Designing a minibinder for a DUF6036 domain protein

The surface this binder covers is a mostly helical patch on a DUF6036 domain-containing protein from an Actinomycetes bacterium. Leucines and isoleucines provide an oily footing, alongside a short loop and a mix of polar and charged side chains. Nothing here has been measured: the structures and outcomes are all computed predictions.

The target sequence: MEDYEQIVKFLTALDEQITEKVELYIVGGSSITLTIDRQNRTEDIDVVEVEQKILDIAGKKSELANKYNVYIQKVSEVGFSAPNDWRDKAKQIGDLDLRKISLYSADIHDVVLGKLARLEHKDIEDITGLHENNYLNINYLLKRLNQNKKELLKQEYKNNAKLAFKLIFNKKLIFRQGKAKIN

The starting binder, 65 residues long: MSLKHKKRFIYIKFMKVGFKYSALLKQGKATEADRQEFEDTLAELKGIYTPEESEEIVEERKRES

The predicted pose of the binder on its target:
């Protein structure tokens, strides 16, 4: 059974168990699974600033998580390394027939920017897959990178961005006057 | 995983571990465990890239540090 199908069943079950309307903003690998590649593997659903009452029902050790082998994980706002207006760019996932949950996914380019913060093995795999399957607009990614002002103050983030552009996108990224440019 | 993908991962890993180790050395905070992690990562690089390629990558890291 595909991880997409388990995620859909899990979210449907959560929707039935909650009593109040809630907005869930998804980032990370589950954004890829839900919006782009249903065969993308993910065990967690990263939700920015999700409330504790949702974690009690659907978090890692919950009965729901055990039943469907997927769980909701909280990401803090500052823990998602994307431009401040990323919610304005997020897209509603409307094909799941949810009654109380309004489900949103970060734009895939902002998901990539978030992955540059750590750029670990799974992040490299995810970005590579998105690029090789033509899901990324590199000029738009560069634009969003330049809007990621808080992260561009960090040398490690800039180093990771340069590595990803060089080794995944085959583009030389340079920083001039505080702005990223493709050379 | 293809060889191309494995090479890419090891390249990125070497650069990241190397940048971390260089920063720790400059701060006087590098431990023997940090040194060993760097040496292990360098060995991985040399195990998958040719000697000439490895030398170029090592020099690149030094320039970017």
């Amino acid at each position: 059974m595909e991880d997409y199908e388990q995620i859909v069943k899990f979210l449907t079950a959560l929707d039935e168990q909650i009593t109040e309307k809630v907005e869930l903003y998804i980032v990370g690998g589950s954004s890829i699974t839900l919006t782009i590649d249903r065969q993308n593997r993910t065990e967690d659903i990263d939700v920015v600033e999700v409330e504790q009452k949702i974690l009690d029902i659907a978090g890692k050790k919950s009965e729901l998580a055990n039943k469907y082998n997927v769980y909701i994980q909280k990401v803090s706002e500052v823990g998602f390394s994307a431009p401040n207006d990323w919610r304005d760019k997020a897209k509603q996932i409307g094909d799941l027939d949810l009654r109380k949950i309004s489900l949103y996914s970060a734009d895939i380019h902002d998901v990539v920017l978030g992955k540059l913060a750590r750029l670990e093995h799974k992040d490299i795999e995810d970005i590579t897959g998105l690029h090789e399957n033509n899901y990324l607009n590199i000029n738009y990614l560069l634009k969003r990178l330049n809007q990621n002002k808080k992260e561009l103050l960090k040398q490690e983030y800039k180093n990771n961005a340069k590595l990803a552009f060089k080794l995944i996108f085959n583009k030389k990224l340079i920083f001039r006057q505080g702005k990223a440019k493709i050379n | 995983m293809s060889l191309k993908h494995k090479k890419r991962f090891i390249y990125i890993k070497f650069m990241k571990v190397g940048f971390k180790y260089s920063a720790l050395l400059k701060q006087g905070k590098a431990t023997e465990a940090d040194r060993q992690e760097f040496e292990d990562t360098l060995a991985e690089l040399k195990g998958i890239y040719t000697p000439e390629e490895s030398e170029e990558i090592v020099e690149e890291r030094k320039r970017e540090s």

The binder lays its first helix across the patch, and its third helix reaches the target's K162 and K166. Each round makes substitutions in the current lead, the best design so far, and compares the result with it. Substitutions always refer to the binder.

Round 1. Q: Is F9Q predicted to reduce binding? A: No, predicted binding holds, and the starting design remains the lead. F9 rests against the target's H121 and I124. Glutamine keeps that packing and adds a hydrogen bond to the H121 backbone. Meanwhile, the binder's R8 trades its hydrogen bond to target T128 for contact with I124. An aromatic ring seems optional at position 9.

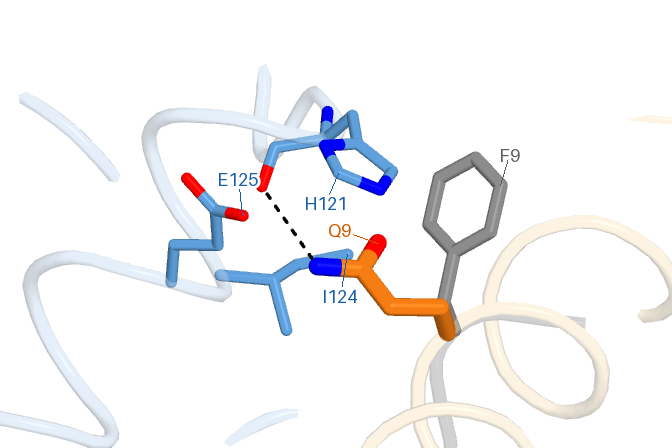
F9Q near target H121, I124 and E125, with the old side chain in gray, the new one in orange and target residues in blue. Each close-up shows one of several predicted models, with close polar atoms joined by dashes; some don't hold up in repeat predictions, and the text doesn't count them.

Round 2. Q: Good or bad for predicted binding: Y11W+I12Y+E60Q+E64A? A: Very bad, and the variant has no reliable placement on the target. In the lead, Y11 hydrogen-bonds to target K166, I12 nestles among L119, I124, L163 and L167, and E60 and E64 form salt bridges with K166 and K162. Larger rings may crowd the interface while the missing charges weaken its edge, but these effects cannot be separated.

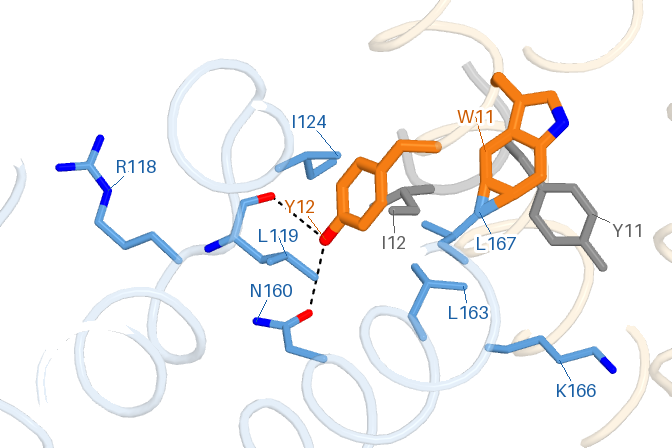
I12Y and Y11W, with target residues including L119, I124, K166 and L167.

Round 3. Q: Is the Y11E variant expected to hold the target more tightly? A: Seemingly not; its modelled grip loosens. Glutamate replaces tyrosine's hydrogen bond to target K166 with a salt bridge and still touches L167. However, the binder's R8 loses its hydrogen bond to T128, and I12 loses contact with L163. In this design, the new charge pair may not make up for those losses.

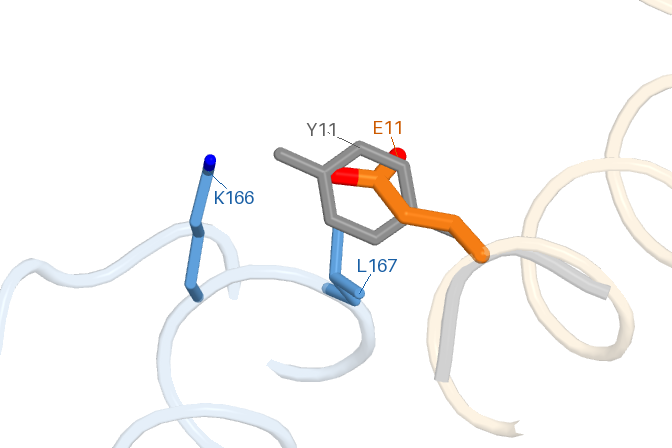
Y11E beside target K166 and L167.

Round 4. Q: Before ordering R8I+F9N+Y11S+F19T, should I expect better or worse binding? A: Better, by prediction, and it becomes the current lead. N9 adds hydrogen bonds to target H121 and E125. I8 only grazes the target, giving up arginine's hydrogen bonds, while S11 loses the bond to K166 and T19 lacks steady contact. Elsewhere, the binder's K4 pairs with target E132 and I12 reaches I168, although I12 leaves L163 and the salt bridges from K16 and E64 disappear. The helix may be settling differently, and no single substitution can take the credit.

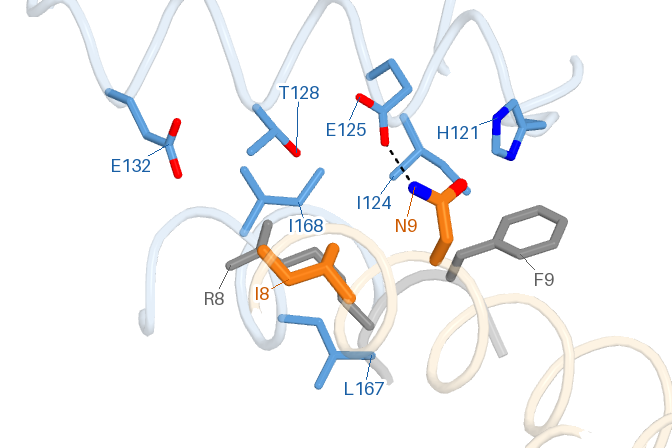
R8I and F9N, with target residues including H121, I124, E125 and T128.

Round 5. Q: Does H5K+N9F+S22A+Q27E reduce predicted binding? A: Yes, it does, so the lead stays. K5 replaces histidine's hydrogen bond to target E132 with a salt bridge. F9 still packs against H121 and I124 but cannot make asparagine's hydrogen bonds. Positions 22 and 27 have no lasting target contact before or after. The lost polar contacts could matter, though the cause is not isolated.

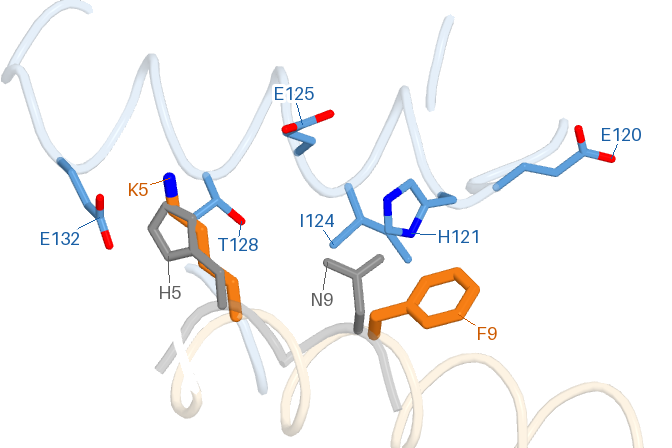
N9F and H5K near target H121, I124, E125, T128 and E132.

Round 6. Q: Is K16E good or bad for modelled binding? A: Very bad, leaving no dependable bound structure. The binder's K16 hydrogen-bonds to the backbone of target R118 and L119 and lies against L163. Lysine can donate hydrogen bonds to backbone carbonyl oxygens, whereas charged glutamate cannot, and it may also be repelled by the target's nearby E120. This substitution alone is enough to cause the drop.

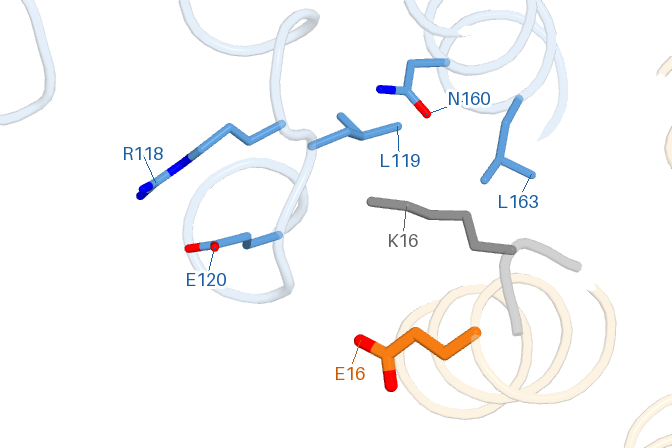
K16E beside target R118, L119, E120, N160 and L163.

Round 7. Q: Does I8A+N9D hold on more tightly in the prediction? A: Seemingly not; its modelled grip is far weaker, and its position is uncertain. Alanine trims a side chain that only brushes the target. Aspartate resembles N9 in shape but replaces a hydrogen-bond donor with a negative charge near target E125. Repulsion is plausible, though I8A may contribute too.

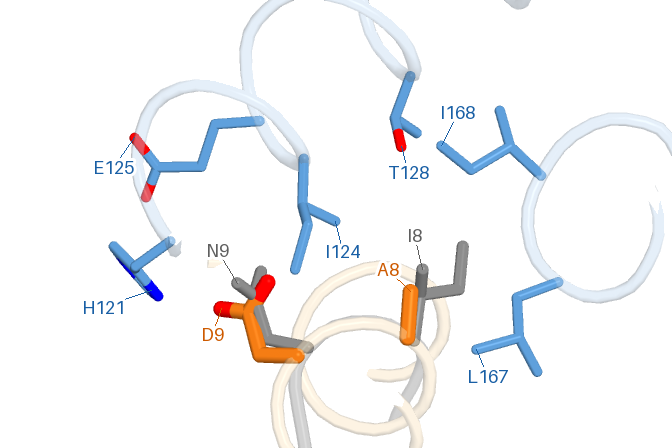
N9D and I8A, with target residues including H121, I124, E125 and L167.

Round 8. Q: If I order N9Q+S11E, is it predicted to bind better or worse than the current lead? A: Better; predicted binding improves, and both substitutions carry forward. The longer Q9 hydrogen-bonds to the side chain and backbone of target H121, giving up the bond to E125. E11 touches L167, as serine does, with no salt bridge to K166. The binder's M1, H5 and K16 lose some packing. Both new residues also favor helices more than those they replace, which may help. Neither improves the starting design alone, so context appears to matter.

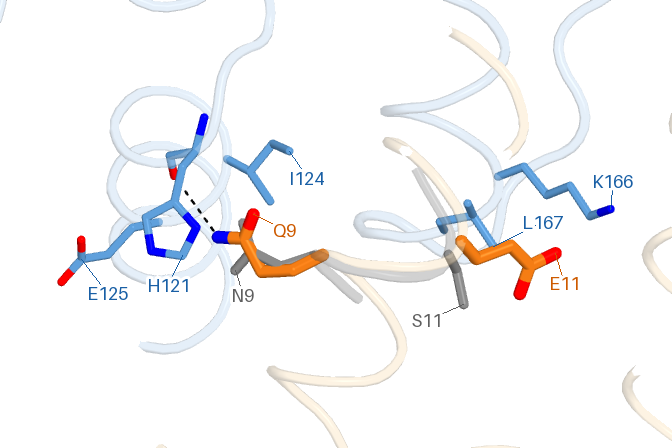
N9Q and S11E near target H121, I124, E125, K166 and L167.

Round 9. Q: Is I12F+Q27E+A33E+E60D expected to reduce binding? A: Yes, predicted binding falls. F12 keeps isoleucine's hydrophobic partners and also reaches target A164. D60 preserves the salt bridge to K166, and positions 27 and 33 still make no steady contact. The contacts do not explain the decline, and a wider reach evidently need not mean a better fit.

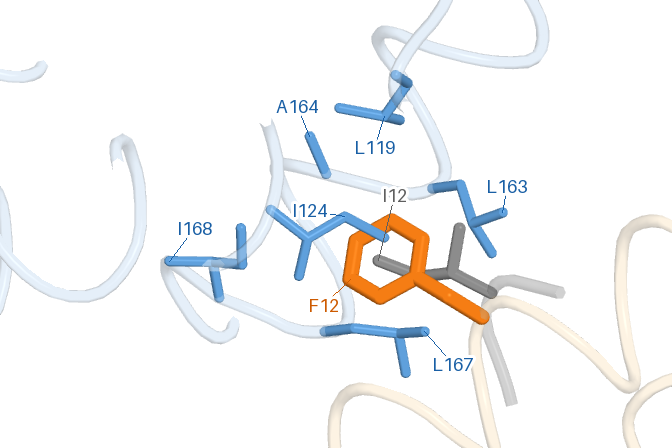
I12F among target L119, I124, L163, A164, L167 and I168.

Round 10. Q: Good or bad for computed binding: K4R+H5I+I12F+E60R? A: Very bad. R4 keeps the salt bridge to target E132 and adds a hydrogen bond to the I168 backbone, but I5 loses histidine's bond to E132. F12 loses touch with L167 and I168, and R60 puts a positive charge near K166, ending that salt bridge. The binder's K16 also leaves the R118 and L119 backbone for target E156. Together, these changes suggest a displaced helix.

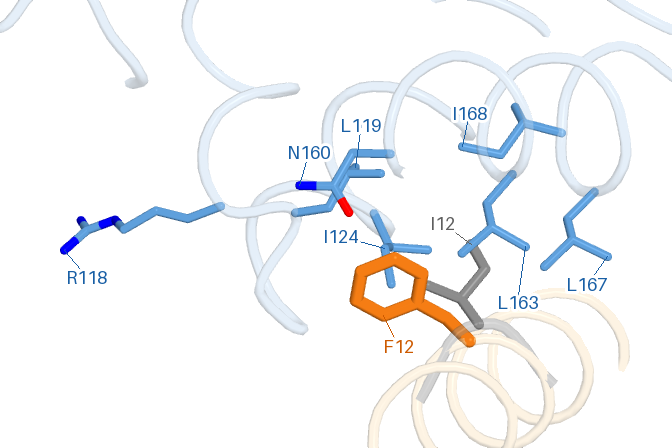
I12F with target residues including L119, I124, L163, L167 and I168.

Round 11. Q: Is K4E+Q9E+E11Y+I12R predicted to grip more tightly? A: Seemingly not; the predicted grip is much looser, with no trustworthy binding arrangement. E4 puts a like charge where lysine pairs with target E132, E9 loses glutamine's ability to donate hydrogen bonds, and R12 brings a charge into the hydrophobic cluster. Y11 restores the starting residue beside L167. Any of the first three could plausibly do harm.

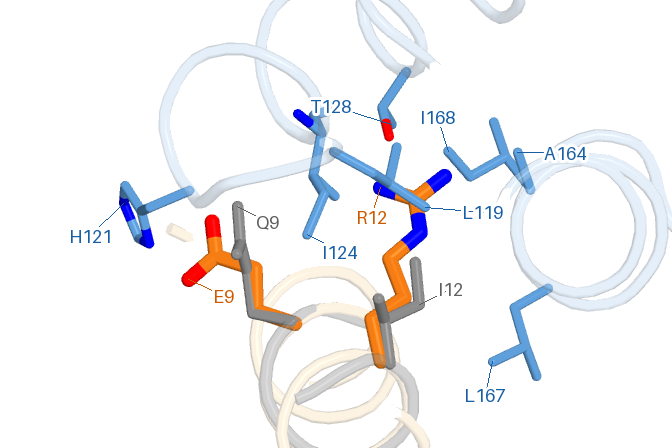
I12R and Q9E overlaid on the lead's pose, near target residues including L119, H121, I124 and L167.

Round 12. Q: Before ordering I12L, should I expect it to bind better or worse? A: Far worse, in the prediction, which cannot place it with confidence. The binder's I12 fits among target L119, I124, L163, L167 and I168. Leucine is the same size and similarly oily, but it branches one carbon farther from the backbone. The site therefore seems to select for shape as well as hydrophobicity.

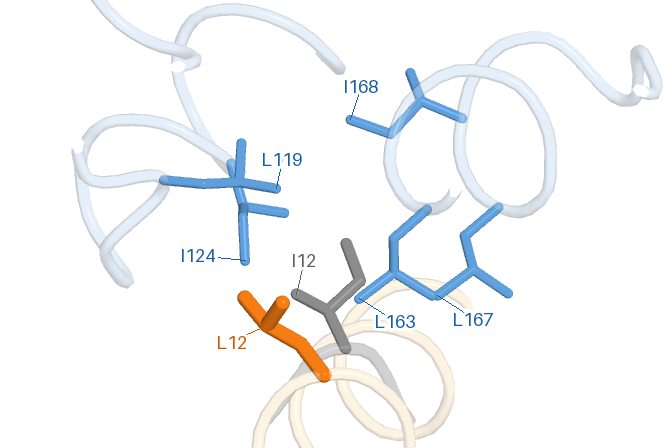
I12L among target L119, I124, L163, L167 and I168.

Round 13. Q: Does T19F reduce modelled binding? A: No, it increases it, and this variant takes the lead. Threonine hardly reaches target N159, while the restored phenylalanine packs against it. The salt bridge from the binder's E64 to target K162 also returns. The larger ring probably helps seat this end of the interface, which suggests that round 4 succeeds despite F19T.

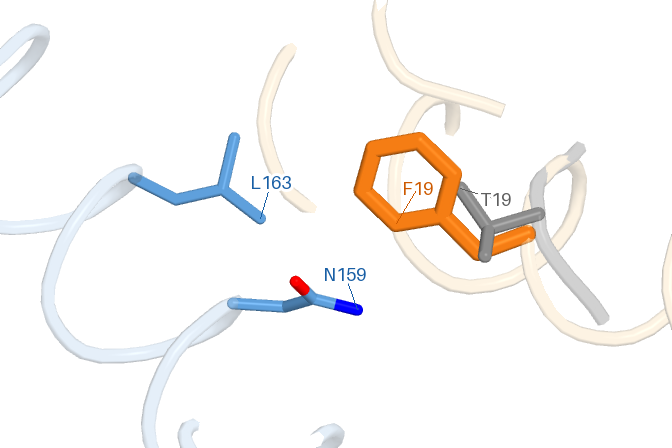
T19F beside target N159 and L163.

Round 14. Q: Is Q9H+E64W good or bad for predicted binding? A: Neither, so the lead is unchanged. H9 keeps the packing on target H121 and I124 but loses glutamine's hydrogen bonds. W64 exchanges the K162 salt bridge for packing on K162 and L163 and a hydrogen bond to N159, while the binder's E11 now pairs with K166. Gains and losses may cancel.

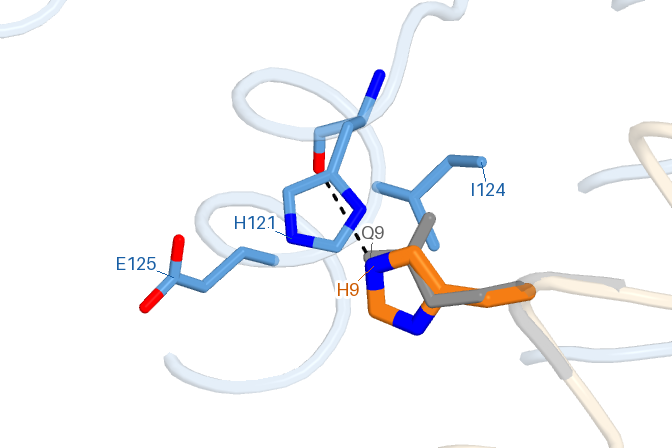
Q9H near target H121, I124 and E125.

Round 15. Q: Is Q9L+I12Q+K16Y+E60K expected to hold the target more tightly? A: Seemingly not; its modelled grip weakens sharply, and no credible complex emerges. L9 cannot hydrogen-bond to target H121 through its side chain, and Q12 brings a polar group into the oily cluster. Y16 removes the lysine that holds the target's loop, and K60 faces K166 with a like charge. Their separate contributions are unknown.

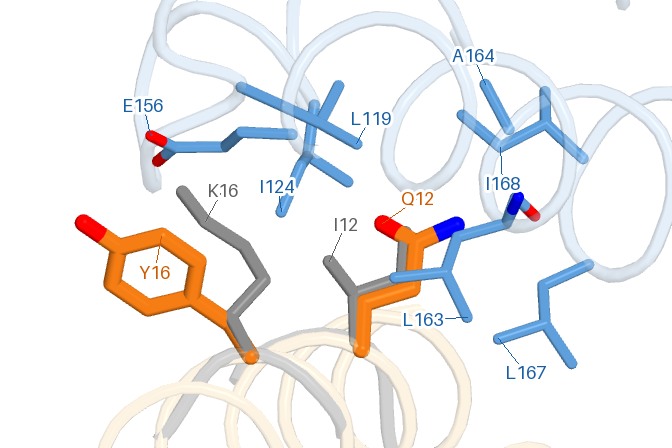
K16Y and I12Q overlaid on the lead's pose, near target residues including L119, I124, E156 and L163.

The best design overall comes from round 13: MSLKHKKIQIEIKFMKVGFKYSALLKQGKATEADRQEFEDTLAELKGIYTPEESEEIVEERKRES

It differs from the start by R8I+F9Q+Y11E and is predicted to bind far better, with a confidently modelled interface. On their own in the starting design, F9Q is neutral and Y11E is harmful, so the gain appears to depend on R8I or on the combination. R8I is never tested alone.

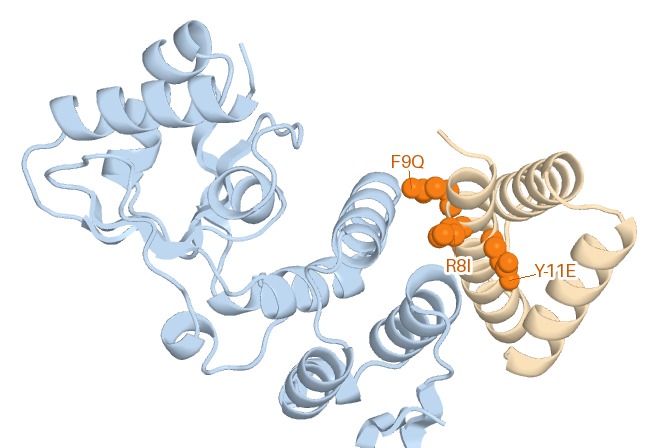
The final complex, with the target in pale blue, the binder in pale orange and side chains that differ from the start as orange spheres.

What does this target want? The predictions favor isoleucine at binder position 12, fitted among target L119, I124, L163, L167 and I168, and lysine at 16, bonded to the R118 and L119 backbone. They also favor phenylalanine over threonine at 19, against target N159. Glutamine at 9 suits H121, in company with isoleucine at 8 and glutamate at 11, although position 9 tolerates some variety.

Around the edge, the favored design pairs its K4 and H5 with target E132, and its E60 and E64 with K166 and K162, while its M15 covers L163. The evidence for these is less direct, and position 64 may accept tryptophan. The predictions argue most clearly against reshaping position 12, even to leucine, and against reversing the charge at 16. More tentatively, they advise avoiding acidic residues at 4 and 9 and basic ones at 60.